The target is a bacterial PilZ domain-containing protein: MVLGIKSRGQPRAKVKWPVHIQTTRGSIYGVTTNVSTSGAYISCQEPSEVEGKLRVTIEVPHRRSLNIVARVVWHTVTTPNESTSGFGIGVKFAHISAKDRQLLKSLLAKHLERN

The starting binder is a nanobody: QVQLQESGGGSVQAGGSLRLSCVASGSTGKLYATDWYRQAPGKQRELVAGIFGRDHTNYGDFVKGRFTISRDNAKNTVYLQMDSLKPEDTAVYYCAALFMDEELNFPVYWGHGTQVTVSS

In silico complex, binder last:
Amino acid sequence: MVLGIKSRGQPRAKVKWPVHIQTTRGSIYGVTTNVSTSGAYISCQEPSEVEGKLRVTIEVPHRRSLNIVARVVWHTVTTPNESTSGFGIGVKFAHISAKDRQLLKSLLAKHLERN
Amino acid sequence: QVQLQESGGGSVQAGGSLRLSCVASGSTGKLYATDWYRQAPGKQRELVAGIFGRDHTNYGDFVKGRFTISRDNAKNTVYLQMDSLKPEDTAVYYCAALFMDEELNFPVYWGHGTQVTVSS
């Protein structure tokens, strides 16, 4: 196809959804700041020395949780010793079910149309 | 102000069971998660179990299916059922509650701890 070919960035929605990350050292709790079908940026309040694959649970309001295996790809850090917010974690989804990805795709499409 | 009260600790023989409870009162936001941590003498505090969101759970690796976390939202109570206890489980057990406020911060509140002692 096709008519109206569009270049592909993966669109990202600026949504704040609660997140749990399971690490070898315990639990990290935070909130998304943006999400795409293949990744998310997560704001959390503790420094994190996470690498590799992590189990990430994202709570989509009024729907259900997404259970994702994600890989940390980088940290963007607001310096916490500057009396400001916490830390950022960028993740790429390594394993997400087709059902969860489809839900995410549909929610992101609705979100971006309204904005 | 939020207050957490642990109970259910005590002494038991190896192979025995205990059920810990953590009751939260004085909420100032939506309770998002409750975690159980433990700390044995000379060791760092470590995650035992957590329950969050829509009853998602996670466990420390050492648990190996022996413990089960659950909650009763009507009573604002989280339980830790501990079966097949070993002397290595001897520690003070703390509950920690994470509330989600409208600014999506997660302030954490800690209980005072309850002692669990497992004798061989």

The site lies mostly on the target's strands, where Pro18, Tyr29 and Val31 offer hydrophobic surface alongside polar His20, Gln22, Ser27 and Glu59. The nanobody meets it with three binding loops, CDR1 to CDR3, and a little framework. Residues are numbered sequentially along each chain, not by an antibody scheme. All structures and binding outcomes here are computed predictions, not measurements.

## Round 1: F52R and L104F

In the binder's CDR2, Phe52 rests against the target's His20, Tyr29 and Thr57, while CDR3's Leu104 meets target Lys16 and Val31. What do F52R and L104F do?

They make a poorer predicted binder, so the starting design remains the running best. Arg52 forms a salt bridge with target Glu59 but leaves Tyr29 and Thr57, while Phe104 keeps the leucine's partners. The charge pair probably cannot repay the lost aromatic packing.

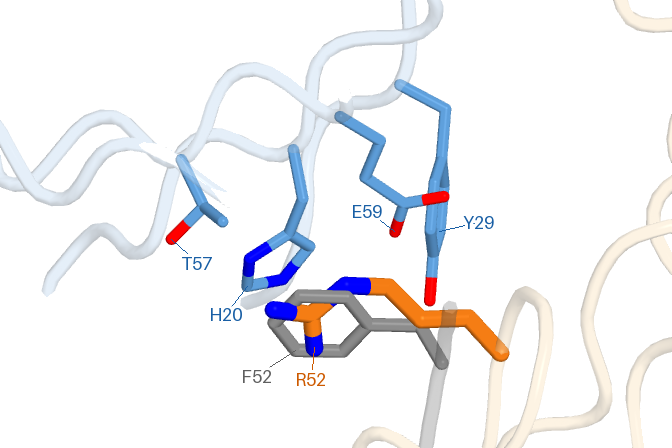
F52R, with the old side chain gray, the new one orange, and target His20, Tyr29, Thr57 and Glu59 blue. Only one of the repeated predictions is pictured each time, with dashes for its possible hydrogen bonds; the text counts only contacts that most of the models share.

## Round 2: L98A, L104F and N105R

Within CDR3, Leu98 touches target Tyr29, Leu104 touches Lys16 and Val31, and Asn105 grazes Gln45. How do L98A, L104F and N105R fare together?

This is a better predicted binder and becomes the running best. All three positions keep their partners, while binder Tyr32 gains a hydrogen bond to target Glu59, and framework Tyr37 one to the target's Ser27 backbone. The nanobody may settle differently, though no single edit can be credited.

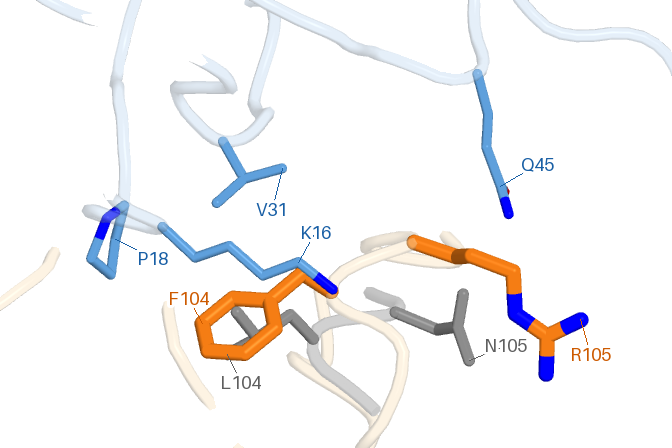
L104F and N105R with target Lys16, Pro18, Val31 and Gln45.

## Round 3: N58Y and R105N

CDR2's Asn58 lies against target Gln22, and binder Arg105 just reaches Gln45. What if N58Y accompanies the reversal R105N?

The result is a poorer predicted binder. Yet Tyr58 hydrogen-bonds to target His20, Ser27 and Tyr29, and Asn105 still grazes Gln45. Binder Arg54 loses its bond to the target's Arg63 backbone, but the contacts do not clearly explain the decline.

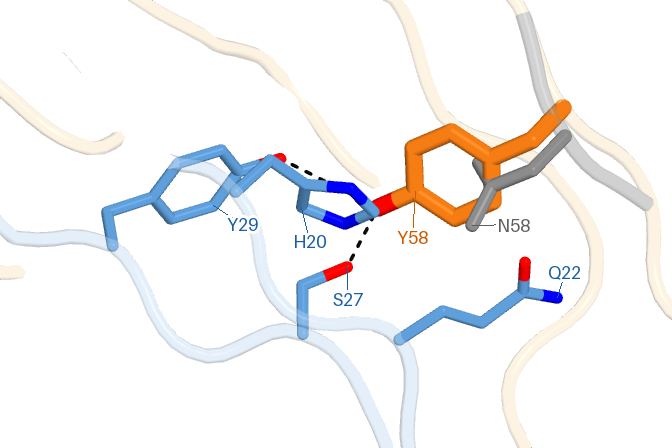
N58Y with target His20, Gln22, Ser27 and Tyr29.

## Round 4: A33Y and F106K

CDR1's Ala33 sits on target Tyr29, and CDR3's Phe106 covers target Pro18, Tyr29 and Gly30. What follows from A33Y and F106K?

A far poorer predicted binder emerges. Tyr33 stays on target Tyr29, but Lys106 finds no lasting contact. Replacing a ring with a charge on this hydrophobic patch is a likely cost, and bulk at binder position 33 may add to it.

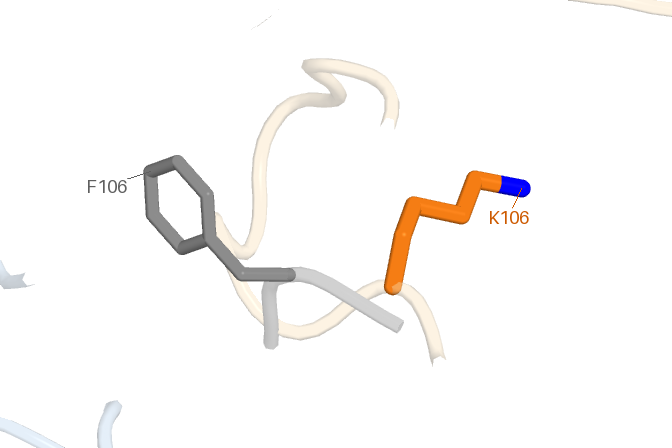
F106K, with the old binder laid onto the new pose.

## Round 5: M100T and F106P

Binder Met100, in CDR3, shares target Pro18 with Phe106, which also meets Tyr29 and Gly30. How does the loop take M100T and F106P?

The variant is a much poorer predicted binder, with no reliable placement on the target. Shrinking two hydrophobic side chains at once may remove too much of the loop's support.

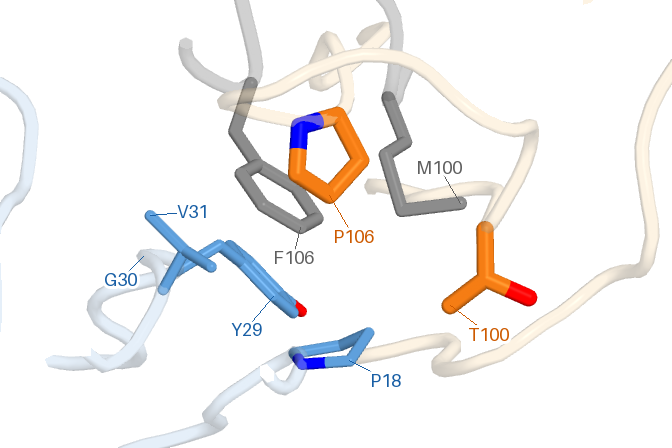
F106P and M100T with target Pro18, Tyr29, Gly30 and Val31.

## Round 6: G53L, Y59N and R105H

The binder's Gly53 and Tyr59, in CDR2, and Arg105 only brush target Glu59, Gln22 and Gln45, respectively. What comes of G53L, Y59N and R105H?

Together they give a far poorer predicted binder. Leu53 reaches target Pro18 and Glu59, Asn59 stays peripheral, and His105 has no stable partner. Binder Asp35 and Phe52 stop packing against target Tyr29, suggesting that the leucine may disturb the central fit.

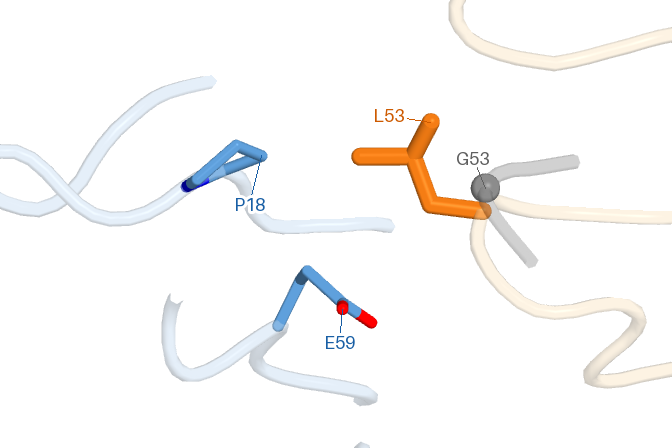
G53L with target Pro18 and Glu59.

## Round 7: R54T and R105Y

CDR2's Arg54 hydrogen-bonds to the target's Arg63 backbone, while binder Arg105 skims Gln45. What happens with R54T and R105Y?

The pair yields a poorer predicted binder, although Thr54 bonds to target Glu59 through its own backbone and Tyr105 leans on Gln45. The loss of two positive charges might matter, but the contacts leave the cause open.

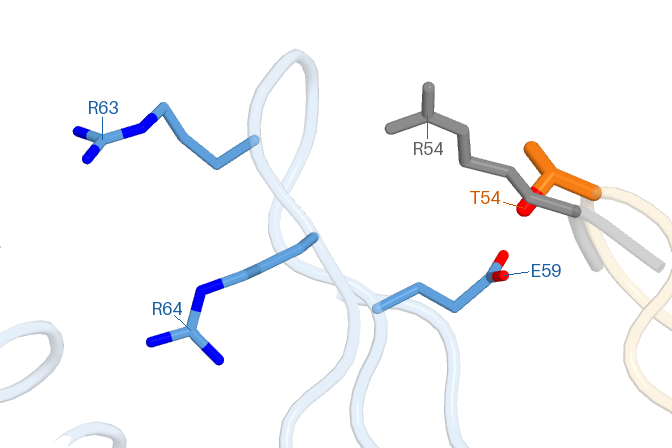
R54T with target Glu59, Arg63 and Arg64.

## Round 8: Y32M and A33G

CDR1's Tyr32 contacts target Pro18 and Tyr29 and hydrogen-bonds to Glu59, and its neighbour Ala33 also meets Tyr29. Where do Y32M and A33G lead?

They lead to a better predicted binder, the new running best. Met32 keeps target Pro18 and Tyr29 but releases Glu59, and Gly33 hardly reaches Tyr29. Binder Phe52 spreads onto target Pro18 and Val19, and binder Asp35 gains a hydrogen bond to Ser27. A slimmer CDR1 plausibly lets these neighbours sit closer.

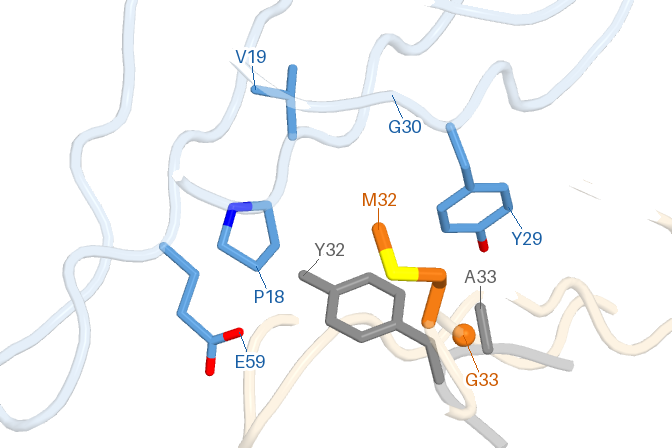
Y32M and A33G with target Pro18, Val19, Tyr29, Gly30 and Glu59.

## Round 9: G53N and F106Y

Binder Phe106 now spans target Tyr29, Gly30, Val31, Cys44 and Gln45, while binder Gly53 grazes Glu59. What is the effect of G53N and F106Y?

This is about as good a predicted binder, and the running best stands. Tyr106 adds hydrogen bonds to target Ser43 and the Cys44 backbone, and Asn53 bonds to Ser65. However, CDR2 loses bonds to target Gln22, Glu59 and Asn67, so gains and losses may cancel.

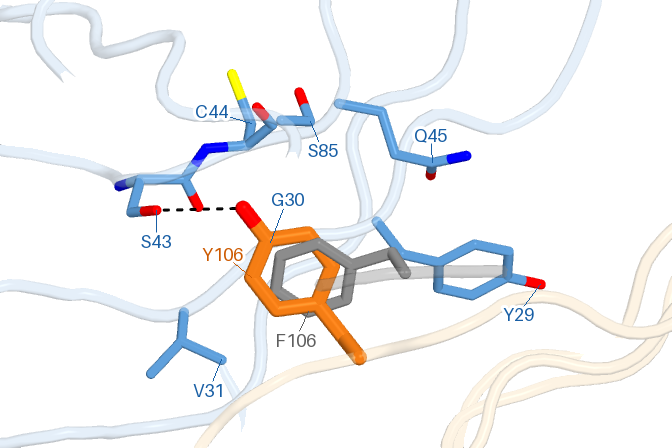
F106Y with target Tyr29, Gly30, Val31, Ser43, Cys44 and Gln45.

## Round 10: A98P, F104Y and F106R

In CDR3, Ala98 touches target Tyr29, Phe104 touches Lys16, and Phe106 covers the patch between Tyr29 and Gln45. How do A98P, F104Y and F106R turn out?

The design is a far poorer predicted binder. Pro98 keeps target Tyr29, but Tyr104 leaves Lys16, and Arg106 holds only a backbone hydrogen bond to Gln45. As with lysine, a charged side chain seems ill suited to this patch.

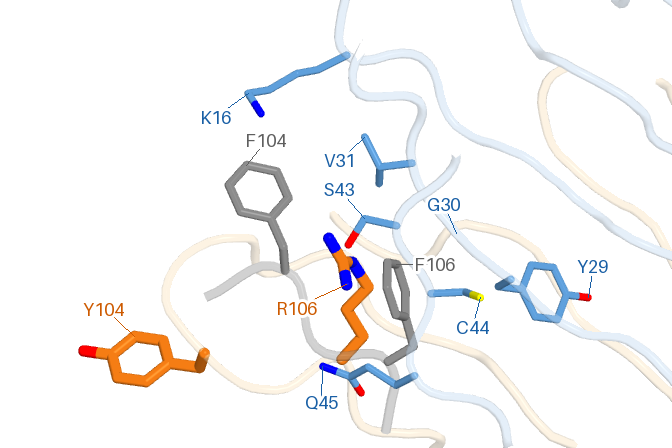
F106R and F104Y with target Lys16, Tyr29, Val31 and Gln45.

## Round 11: T34D and F106P

CDR1's Thr34 scarcely meets target Tyr29, whereas binder Phe106 lies across it and the adjoining patch. What about T34D with F106P?

They produce a comparable predicted binder and are not kept. Asp34 stays marginal, and Pro106 retains target Tyr29 and Gly30. Binder Met100 picks up target Pro18 and Phe104 picks up Ser43, perhaps compensating. Proline is thus tolerated here, unlike in round 5, where Met100 is also replaced and CDR1 differs.

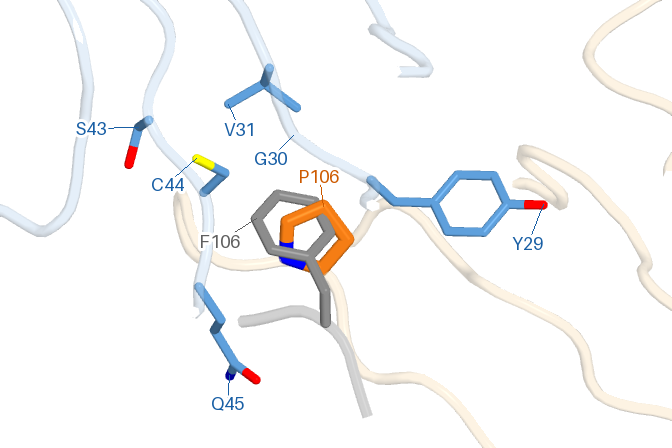
F106P with target Tyr29, Gly30, Val31, Ser43, Cys44 and Gln45.

## Round 12: G33A, F52L and N58I

Binder Phe52 contacts target Pro18, Val19, His20, Tyr29, Thr57 and Glu59. Binder Gly33 brushes target Tyr29, and Asn58 meets Gln22. What do G33A, F52L and N58I bring?

The outcome is a much poorer predicted binder whose position cannot be modelled with confidence. Leucine probably cannot cover the surface that the flat ring does, though the other edits may contribute.

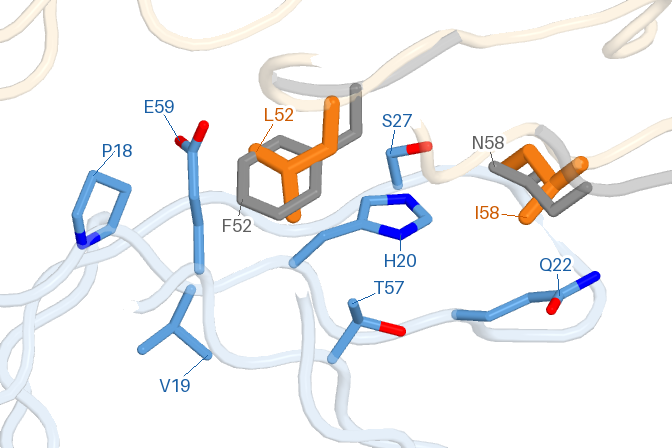
F52L and N58I with target Pro18, Val19, His20, Gln22, Thr57 and Glu59.

## Round 13: D35F and E103N

CDR1's Asp35 hydrogen-bonds to target Ser27 and Tyr29, while CDR3's Glu103 only skims Thr84. How does the design respond to D35F and E103N?

It becomes a far poorer predicted binder, with no trustworthy arrangement of the complex. D35F is the likelier cause, since phenylalanine adds bulk and cannot replace the carboxylate as a hydrogen-bond partner.

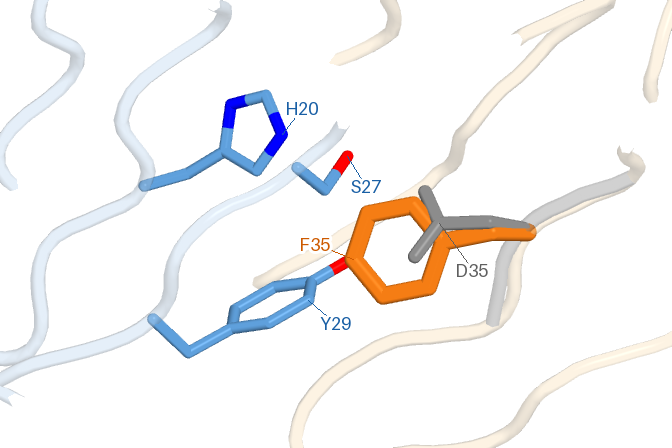
D35F laid onto the earlier design's pose, with target His20, Ser27 and Tyr29.

## Round 14: E103G and F106Y

Binder Glu103 sits at the fringe near target Thr84, and Phe106 on the patch around target Val31. Do E103G and F106Y change things?

Hardly: this is a similar predicted binder, and neither edit is carried forward. Gly103 makes no lasting contact, and Tyr106 again bonds to target Ser43 and Cys44 as CDR2 loses bonds to Gln22 and Glu59. The hydroxyl appears to trade one set of bonds for another.

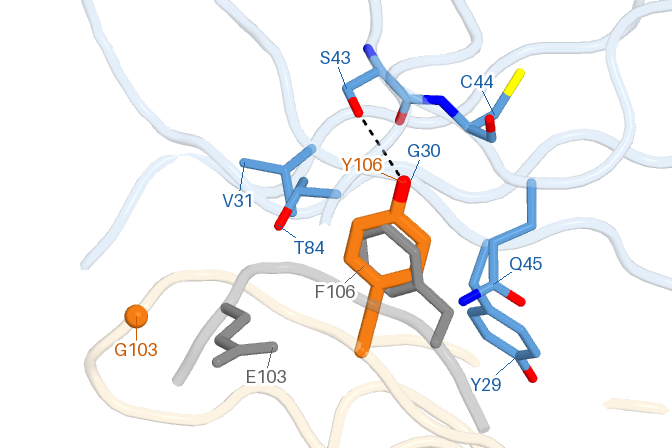
F106Y and E103G with target Tyr29, Val31, Ser43, Cys44 and Thr84.

## Round 15: F52R, F106Y and P107S

The binder's Phe52 and Phe106 each cover a broad patch that includes target Tyr29, while CDR3's Pro107 has no regular partner. What results from F52R, F106Y and P107S?

Out comes a far poorer predicted binder. Arg52 holds only target His20 and Tyr29, Tyr106 only Tyr29 and Gly30, and Ser107 stays unengaged. Since F106Y is tolerated elsewhere, suspicion falls on losing the Phe52 ring, or on a looser CDR3 without its proline.

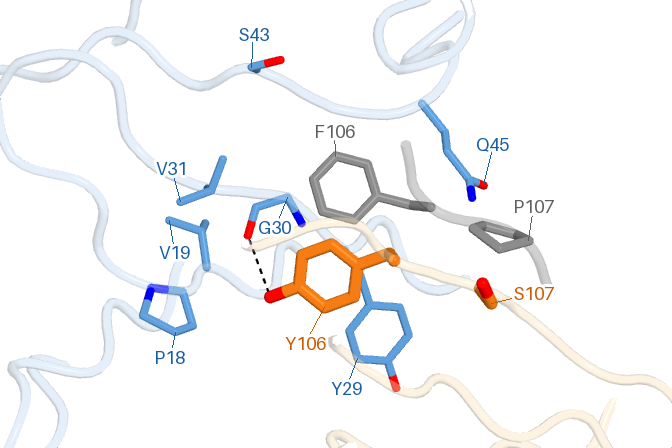
F106Y and P107S with target Pro18, Tyr29, Gly30, Val31 and Ser43.

## Round 16: G29D and N58Y

The binder's Gly29, in CDR1, has no stable contact with the target, and its Asn58 rests on target Gln22. What do G29D and N58Y do?

They make a better predicted binder, and both are kept. Asp29 remains unengaged, while Tyr58 lies against target His20 and Gln22 and hydrogen-bonds to His20 and Tyr29. Its ring and hydroxyl plausibly suit this spot, but neither edit is tested alone. The opposite result in round 3 could reflect R105N or the different CDR1.

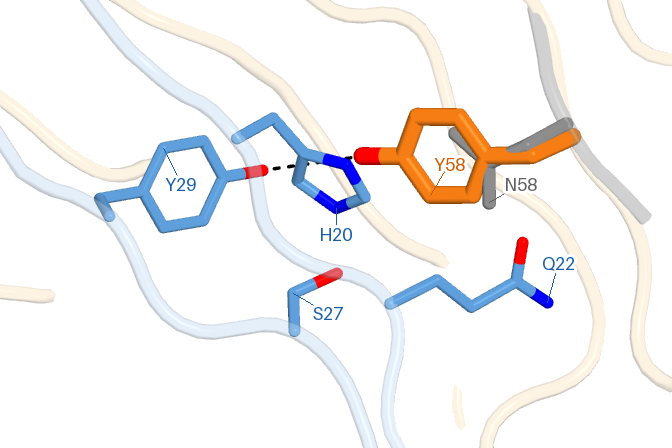
N58Y with target His20, Gln22, Ser27 and Tyr29.

## What this target wants

The best design overall comes from round 16 and is a far better predicted binder than the start. It carries G29D, Y32M, A33G, N58Y, L98A, L104F and N105R, and its interface is modelled with confidence.

Its sequence is: QVQLQESGGGSVQAGGSLRLSCVASGSTDKLMGTDWYRQAPGKQRELVAGIFGRDHTYYGDFVKGRFTISRDNAKNTVYLQMDSLKPEDTAVYYCAAAFMDEEFRFPVYWGHGTQVTVSS

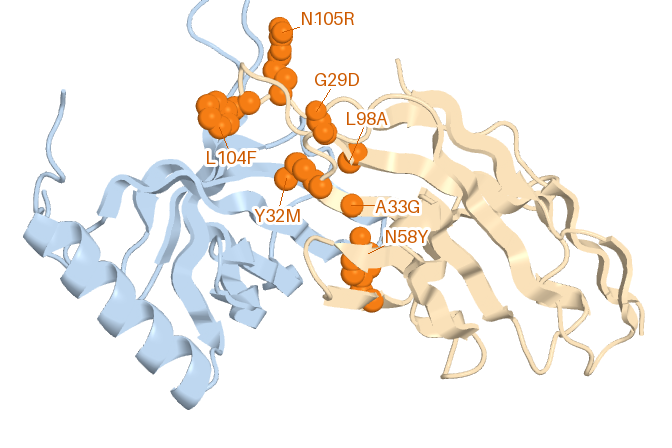
The final complex, with the target pale blue, the binder pale orange, and side chains that differ from the start as orange spheres.

The predictions favor a binder that surrounds the target's Tyr29. On the binder, that means a broad aromatic ring at position 52, a small hydrogen-bond acceptor like aspartate at 35, and an uncharged ring at 106, where phenylalanine and tyrosine both serve and proline passes in one setting. They also favor flexible Met32, small Gly33 and Ala98, Phe104 against target Lys16, and Tyr58 beside target His20, although each arrives with other edits. Binder Met100 and Arg105 look worth keeping, with the same caveat.

The predictions disfavor designs with a positive charge at binder position 52 or 106, or bulky hydrophobic side chains at 33, 35 or 53. Extra hydrogen bonds seem to help only when the existing packing and bonds survive alongside them.